Student: The target is a dinitrogenase iron-molybdenum cofactor biosynthesis domain-containing protein from Spirochaetota: MKTAITIWNGRVAPVFDVARQCLLIENESRLEVPIPDGSAAFKASFFGDHSVSRVLCGAISREYENALVVSGIEVISFIAGPLEQVLDAWRAGNLVQAHFSMPGCGCRRRRCRNRGQGHSLNR

The starting minibinder is: MNEEEVSMFRLQMNALVSIAKERDPEYRFLAKQELQDMLKYYKKNNSDDEINKMKIKIIKETLKKVQ

Co-folded model of the target and the binder:
Amino acid sequence: MKTAITIWNGRVAPVFDVARQCLLIENESRLEVPIPDGSAAFKASFFGDHSVSRVLCGAISREYENALVVSGIEVISFIAGPLEQVLDAWRAGNLVQAHFSMPGCGCRRRRCRNRGQGHSLNR
Amino acid sequence: MNEEEVSMFRLQMNALVSIAKERDPEYRFLAKQELQDMLKYYKKNNSDDEINKMKIKIIKETLKKVQ
């Protein structure tokens, strides 16, 4: 399973739509690659060509999010912060969707702070 | 000198405003939180770097647009 995270200046890029770099992460390997300019579909194809199944990013428009989802790519958006802190949280299974980055965790339109206080590390 | 970096930052902030205005109100709230987080970051790491001073100015302008 390969994850991409959009980056800019040592942080998660503020906006996916215009991000120019990403970090590809698989197992213990990391590779920084440029994201080509292009349409939402072209960018989704780029991530698909790199076998990316999940994107971690900042803000994202509906158009770009839909293109990724249609391509079978899970989107975890509105993540903010220094890259290494985000990666540490991700690897530890503790990536809090701190900015209500969204409901892949069962928090639909509600804030995720009421996740049932699950210390059970359900993954 | 580093005008390209400032230009890229403006592009990102303009895109953030566009997304905040066109998506659900929840996204406007998240965009404001992200802008405030960036503002704190650049203020705390304030150097003599003119680029950081410009980013702070742009963030403040952007915050006014997402209200």

Tutor: All the structures and binding effects we discuss are computed, not measured.

Student: The first design has phenylalanine in place of Gln12, arginine in place of Glu26, lysine in place of Leu30 and glutamate in place of Met38. On the target, Gln12 touches Trp8, Pro14 and Val18, Glu26 meets Met102, Leu30 meets Phe78, and Met38 grazes Pro14.

Tutor: Together they are predicted to strengthen binding, so this becomes the parent for further mutations. Phe12, in the first helix, keeps glutamine's partners and adds the target's Ala13, Val15 and Ala19. Glu38 forms a salt bridge with target Arg11, Lys30 keeps Phe78, and Arg26 only brushes Met102. Covering a hydrophobic patch and pairing charges could both contribute.

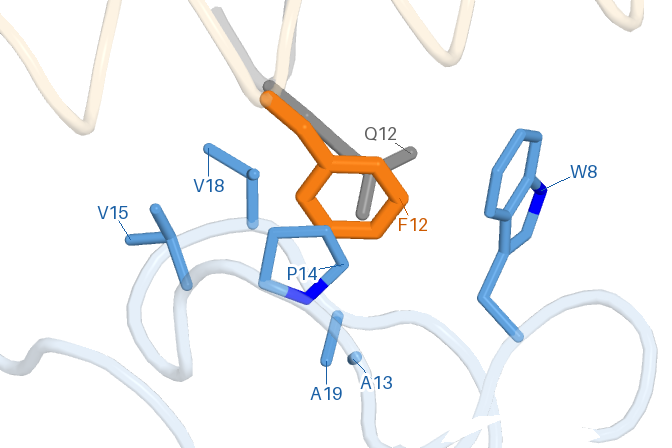
Phenylalanine in place of Gln12 beside target Trp8, Pro14 and Val18, with the old side chain gray, the new one orange and target residues blue. In every panel, a dashed line is a polar contact in that particular model; the text goes by what most predictions agree on, which may be fewer bonds.

Student: What about alanine in place of Glu22, which grazes target Ser61 and Arg62, and isoleucine in place of Glu34, which rests on target Ala80?

Tutor: The pair is predicted to be beneficial and is carried forward. Ala22 has no lasting contact, while Ile34, in the second helix, touches both Ala80 and target Phe78. That nonpolar surface plausibly suits a hydrocarbon better than a carboxylate, though either mutation could be responsible.

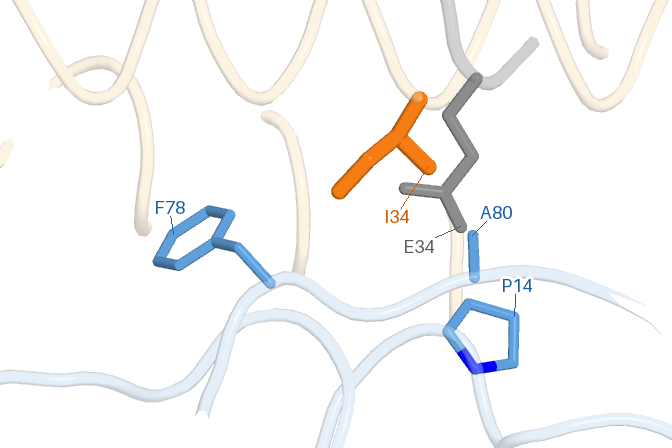
Isoleucine in place of Glu34, with target Pro14, Phe78 and Ala80.

Student: Next come isoleucine in place of Leu11, glutamine in place of Phe12, glutamate in place of Arg26 and tryptophan in place of Tyr41. On the target, Leu11 skims Val18 and Arg20, Phe12 covers the Trp8 patch, Arg26 skims Met102 and Arg123, and Tyr41 touches Arg11 and Pro82.

Tutor: This design is predicted to bind far more weakly. Gln12 holds only target Trp8 and Pro14, Ile11 and Glu26 make no stable contact, and Trp41 keeps tyrosine's partners. Uncovering the patch is a likely cost.

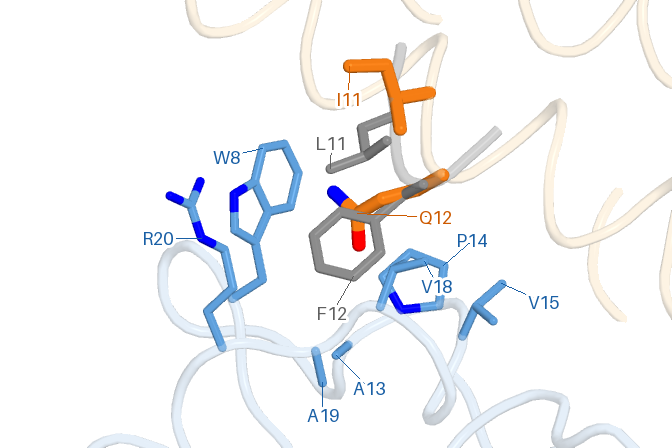
Glutamine in place of Phe12 and isoleucine in place of Leu11, near target Trp8, Pro14, Val18 and Arg20.

Student: And asparagine in place of Asp49, a loop residue with no regular target contact?

Tutor: It is predicted to be neutral, and the parent stays. Asn49 is also off the interface, so the lost charge probably matters little.

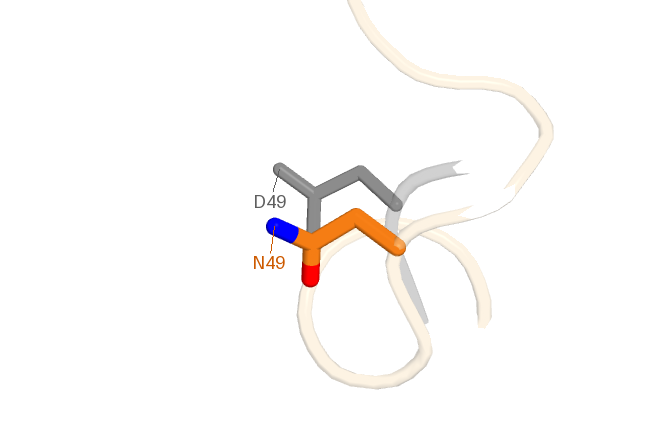
Asparagine in place of Asp49, with no target residue near enough to show.

Student: Consider methionine in place of Phe12, histidine in place of Leu16, aspartate in place of Arg23 and tryptophan in place of Tyr27. Phe12 covers the patch, Leu16 grazes target Val15 and Ala59, and Tyr27 leans on target Phe78. Arg23 hydrogen-bonds to the target's Ile60 backbone, touches Ser61 and Arg62, and pairs with Glu65.

Tutor: The combination is predicted to be strongly deleterious. No reliable binding arrangement emerges, so there are no new contacts to interpret. Disturbing several anchors at once may be the reason.

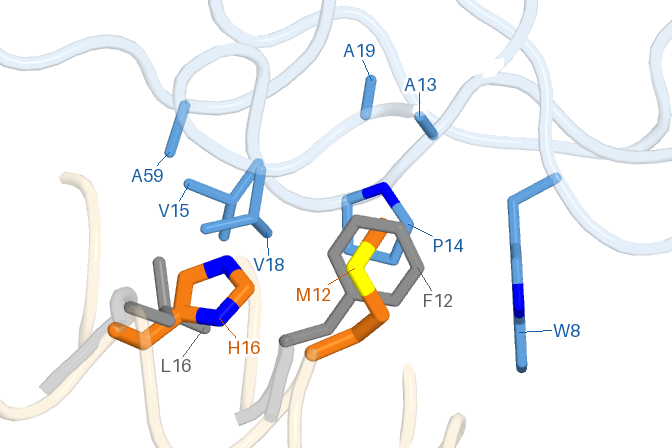
Methionine in place of Phe12 and histidine in place of Leu16, with target Trp8, Val15 and Ala59.

Student: How about phenylalanine in place of Glu5 and leucine in place of Ile19? Glu5 touches target Trp8 and hydrogen-bonds to Asn9, and Ile19 sits against target Ala59, Ile60 and Ser61.

Tutor: They are predicted to weaken binding greatly. Both new residues keep the same neighbors, but Phe5 lacks the hydrogen bond. The binder's Arg23 also loses its links to Ile60, Ser61 and Glu65, although its Asp24 now pairs with target Arg62. Leucine's different branching may unsettle that corner, but the mutations aren't separated.

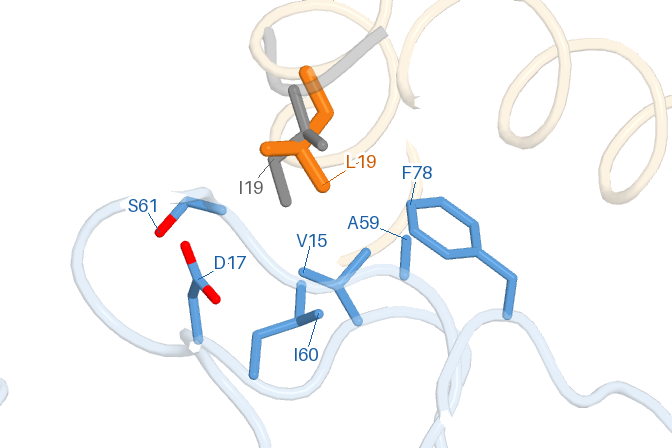
Leucine in place of Ile19, beside target Ala59, Ile60 and Ser61.

Student: What of asparagine in place of Phe9, which lies on target Trp8, and valine in place of Lys55, which brushes target Trp8 and Asn9 from the third helix?

Tutor: Predicted binding is about unchanged, so neither is kept. The binder's new Asn9 still touches Trp8, while Val55 makes no lasting contact. Binder Ile34 gains target Pro14 and Ala59, and Asp37 gains target Ala80. The old side chains seem dispensable, unless these gains mask a loss.

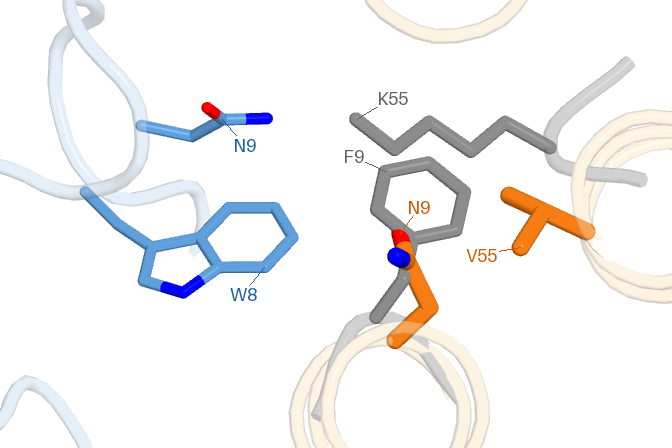
Asparagine in place of Phe9 and valine in place of Lys55, by target Trp8 and Asn9.

Student: Now valine in place of Glu5, valine in place of Phe12, tryptophan in place of Tyr42 and glutamate in place of Lys55. Glu5 and Lys55 lie by target Trp8 and Asn9, Phe12 covers the patch, and Tyr42 grazes target Arg11.

Tutor: Much weaker binding is predicted. The binder shifts, and its Met13 leaves target Pro14. Val5 and Glu55 have no stable partners, and Trp42 only skims target Asn9. Val12 reaches just Trp8, Pro14 and Val18, suggesting it is too small for the patch.

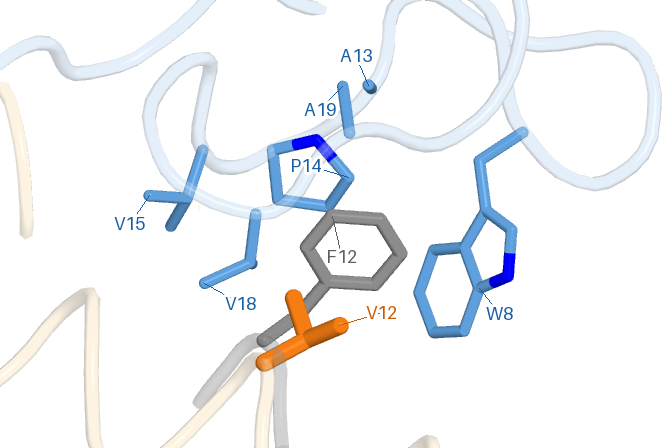
Valine in place of Phe12, with target Trp8, Pro14, Val15 and Val18.

Student: What does methionine in place of Phe12 do alone, on that same patch?

Tutor: It is predicted to be deleterious. Met12 retains target Trp8, Pro14, Val15 and Val18 but misses Ala13 and Ala19. The binder shifts, and its Glu5 loses Trp8 and Asn9, while its Asp37 gains target Arg11 and Ala80 and its Tyr42 bonds to Asn9. This isolates position 12: a flexible hydrophobic chain apparently cannot stand in for the broad, rigid ring.

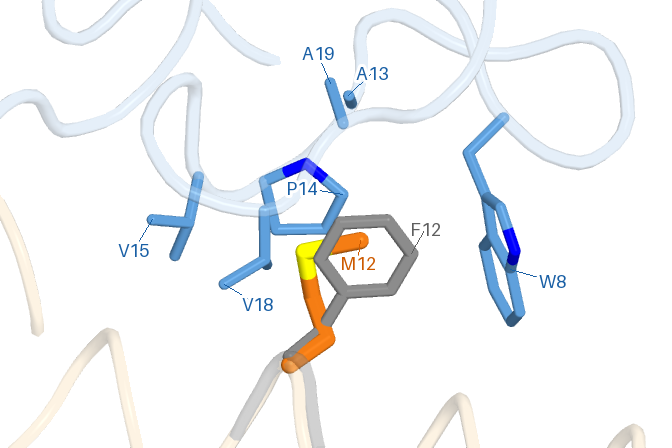
Methionine in place of Phe12, among target Trp8, Ala13, Pro14 and Ala19.

Student: Take leucine in place of Phe12, glutamine in place of Met13, alanine in place of Leu16 and methionine in place of Tyr27. Phe12 spans the patch, Met13 touches target Pro14, Leu16 skims target Val15 and Ala59, and Tyr27 meets target Phe78.

Tutor: This set is predicted to weaken binding sharply. The binder moves, putting Leu12 on Phe78 and Met27 on Pro14 and Val15, while Gln13 and Ala16 lose touch. Trimming so much hydrophobic surface probably leaves too little to hold the original position.

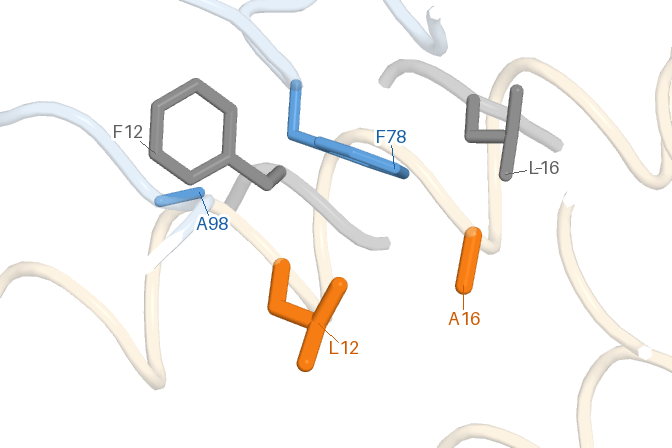
Leucine in place of Phe12 and alanine in place of Leu16, parent superimposed, with target Phe78 and Ala98.

Student: And leucine in place of Glu5, the partner of target Trp8 and Asn9, with phenylalanine in place of Leu16, lightly touching target Val15 and Ala59?

Tutor: These are predicted to be neutral, leaving the parent unchanged. Leu5 keeps Trp8 without the hydrogen bond, and Phe16 settles against Val15 and Ala59. Binder Tyr42 bonds to target Arg11, while Arg23 loses target Ser61. Gains may offset losses, and Glu5's hydrogen bond appears not to be essential.

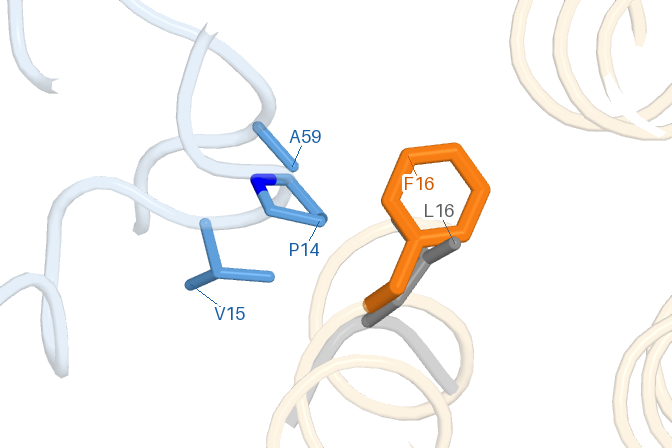
Phenylalanine in place of Leu16, near target Pro14, Val15 and Ala59.

Student: Another design has glycine in place of Phe12, leucine in place of Lys30, glutamine in place of Ile34 and glutamine in place of Tyr41. On the target, Phe12 covers the patch, Lys30 touches Phe78, Ile34 touches Phe78 and Ala80, and Tyr41 meets Arg11 and Pro82.

Tutor: It is predicted to bind much more weakly, and in a different orientation. Gly12 merely grazes target Ser61, and Gln41 target Arg20. Leu30 meets target Trp8 and Arg11, while Gln34 takes over the patch, bonding to Val15's backbone. Removing the ring may let the second helix move in.

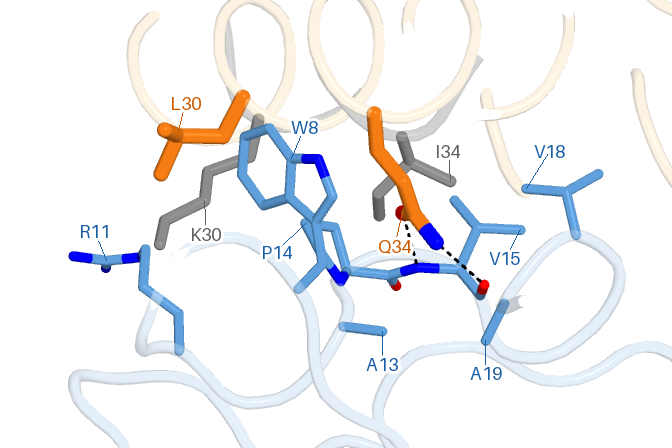
Glutamine in place of Ile34 and leucine in place of Lys30, parent superimposed, with target Trp8, Arg11 and Val15.

Student: What about lysine in place of Phe9, on target Trp8, and phenylalanine in place of Tyr27, on target Phe78?

Tutor: The pair is predicted to be highly deleterious. The binder docks differently, with Lys9 out of contact and Phe27 on target Trp8, Pro14, Val15 and Val18. Since asparagine seemed tolerated at position 9, losing that ring is an incomplete explanation. The added charge or the missing hydroxyl could matter, but the contacts don't settle it.

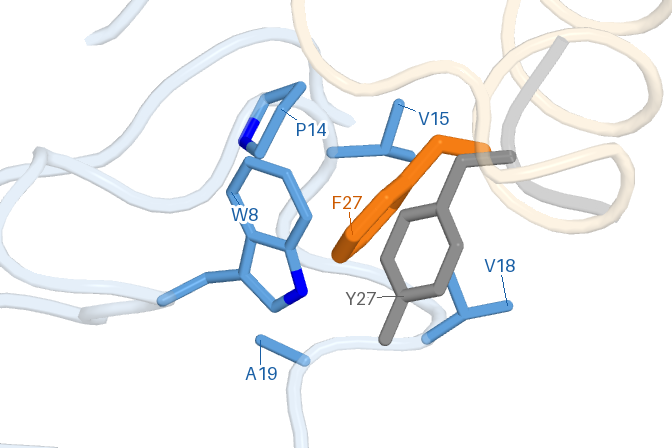
Phenylalanine in place of Tyr27, parent superimposed, with target Trp8, Pro14, Val15 and Val18.

Student: Suppose we have methionine in place of Leu11, which skims target Val18 and Arg20, and leucine in place of Phe12, on the patch.

Tutor: That is predicted to weaken binding considerably. Met11 has no stable contact, and Leu12 reaches only target Trp8. Binder Glu5 also slips off Trp8, and Arg23 off target Ser61. Again, an aliphatic side chain seems to cover the patch poorly.

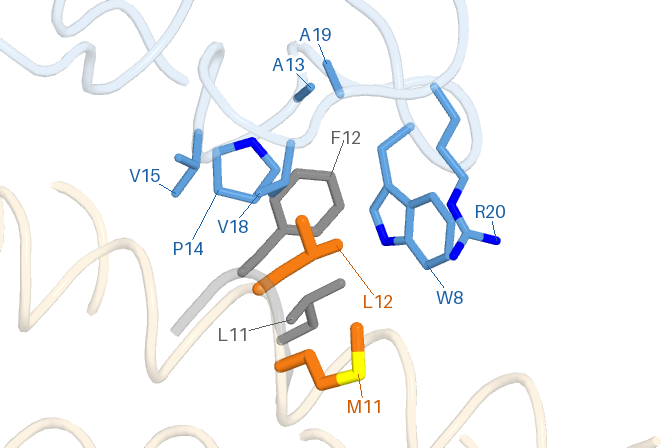
Leucine in place of Phe12 and methionine in place of Leu11, with target Trp8, Val18 and Arg20.

Student: And just aspartate in place of Arg23 with tryptophan in place of Tyr27? Arg23 engages target Ile60, Ser61, Arg62 and Glu65, and Tyr27 touches target Phe78.

Tutor: The design is predicted to bind more weakly. Trp27 still meets Phe78, but Asp23 only brushes Arg62. Although aspartate complements that arginine's charge, it is short and replaces neither the backbone hydrogen bond nor the Glu65 salt bridge, which may explain the loss.

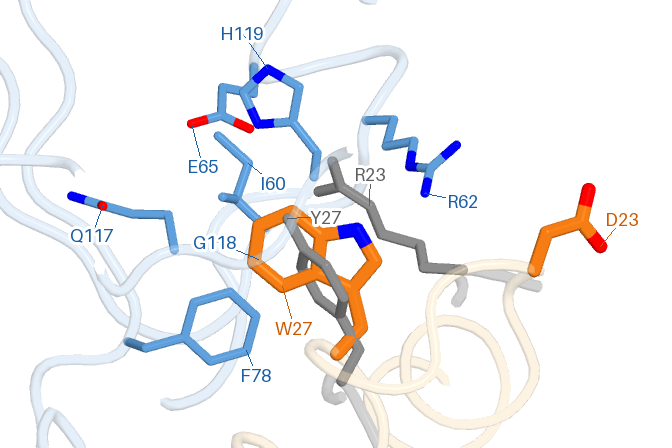
Tryptophan in place of Tyr27 and aspartate in place of Arg23, with target Ile60, Arg62, Glu65 and Phe78.

Student: How do proline in place of Asp24 and threonine in place of Phe29 fare? Neither old residue consistently touches the target.

Tutor: They are predicted to strengthen binding, making this the new parent. Neither new residue has a lasting contact, so the interface offers no explanation. Proline might stiffen the loop next to binder Arg23, but that is conjecture.

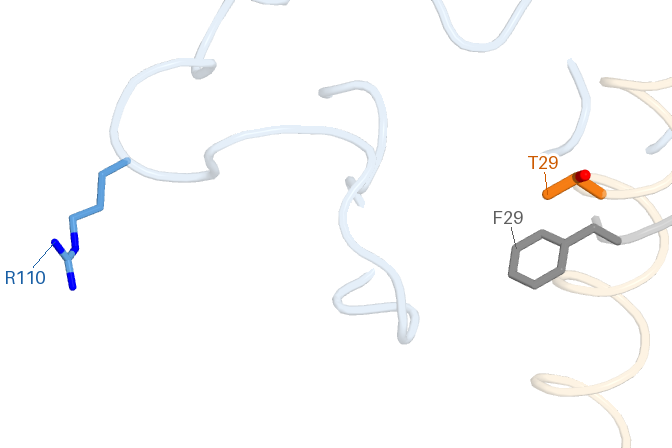
Threonine in place of Phe29, with target Arg110.

Student: Then there are isoleucine in place of Tyr27, on target Phe78, and lysine in place of Tyr41, on target Arg11.

Tutor: These are predicted to be deleterious. Ile27 keeps Phe78, but Lys41 loses contact, and binder Ile34 leaves target Ala80. A ring can lie against arginine whereas lysine may be repelled, though losing Tyr27 could also contribute.

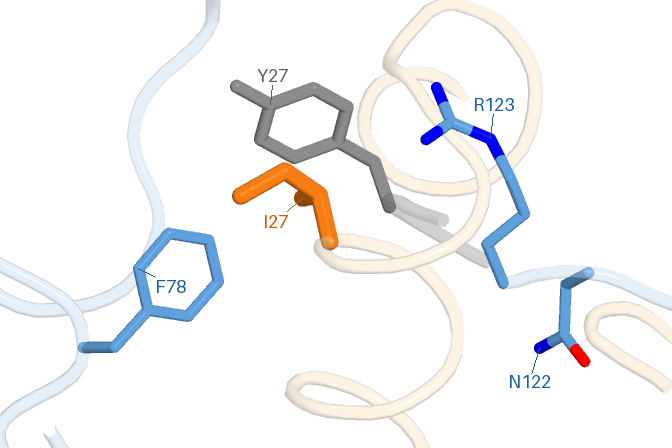
Isoleucine in place of Tyr27, with target Phe78, Asn122 and Arg123.

Student: What about phenylalanine in place of Ile19, against target Ala59, Ile60 and Ser61?

Tutor: Alone, it is predicted to weaken binding greatly. Phe19 keeps those neighbors and adds target Val15 and Asp17, but the binder shifts: its Leu16 leaves Val15, and both Leu16 and Arg23 meet target Phe78. The ring is probably the wrong shape for this spot, despite touching more.

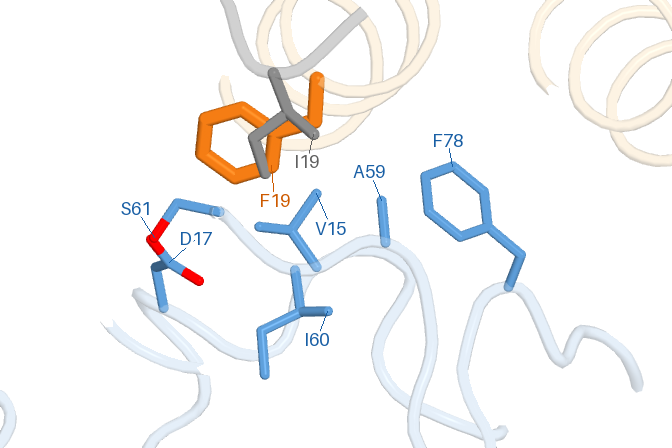
Phenylalanine in place of Ile19, among target Val15, Asp17, Ala59, Ile60 and Ser61.

Student: And serine in place of Asp37, which touches target Met102?

Tutor: It is predicted to be beneficial and is kept. Ser37 only skims target Arg11, Ala80 and Gly81, while binder Ile34 gains target Ala59. A smaller, uncharged residue may let the second helix settle closer.

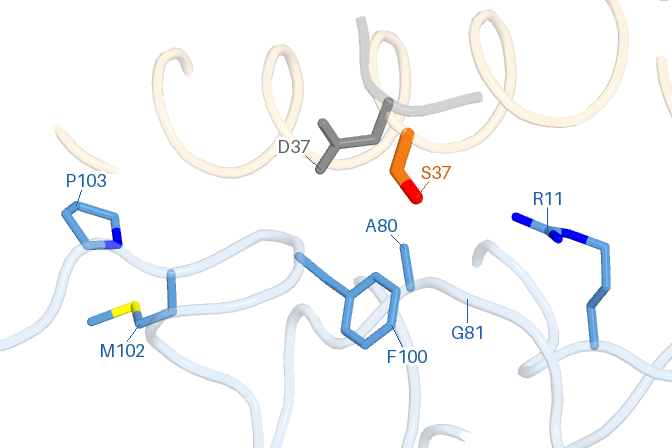
Serine in place of Asp37, with target Arg11, Ala80, Gly81 and Met102.

Student: Which design is best overall?

Tutor: That one, which carries Phe12, Ala22, Pro24, Arg26, Thr29, Lys30, Ile34, Ser37 and Glu38. It has a confidently modelled interface and is predicted to bind far more tightly than the start: MNEEEVSMFRLFMNALVSIAKARPPRYRTKAKQILQSELKYYKKNNSDDEINKMKIKIIKETLKKVQ

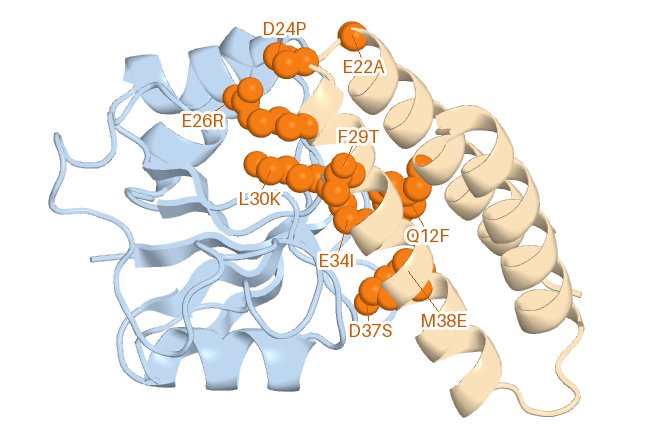
The final complex, with the target pale blue, the binder pale orange and side chains that differ from the start as orange spheres.

Student: So what does this target want from a binder?

Tutor: The predictions most clearly favor phenylalanine at binder position 12, covering the target's Trp8, Ala13, Pro14, Val15, Val18 and Ala19. They also favor isoleucine at 19, against target Ala59 to Ser61, and arginine at 23, reaching the target's Ile60 backbone and Glu65.

Along the second helix, they favor Tyr27 and Ile34 on target Phe78, Glu38 and Tyr41 by target Arg11, and a small neutral residue at 37. Apart from 37, those preferences, like that for Arg23, rest on combined mutations.

The predictions argue against smaller or nonaromatic residues at 12, extra bulk at 19, aspartate at 23 and lysine at 41. Throughout, they favor side chains that fit while preserving their neighbors' contacts.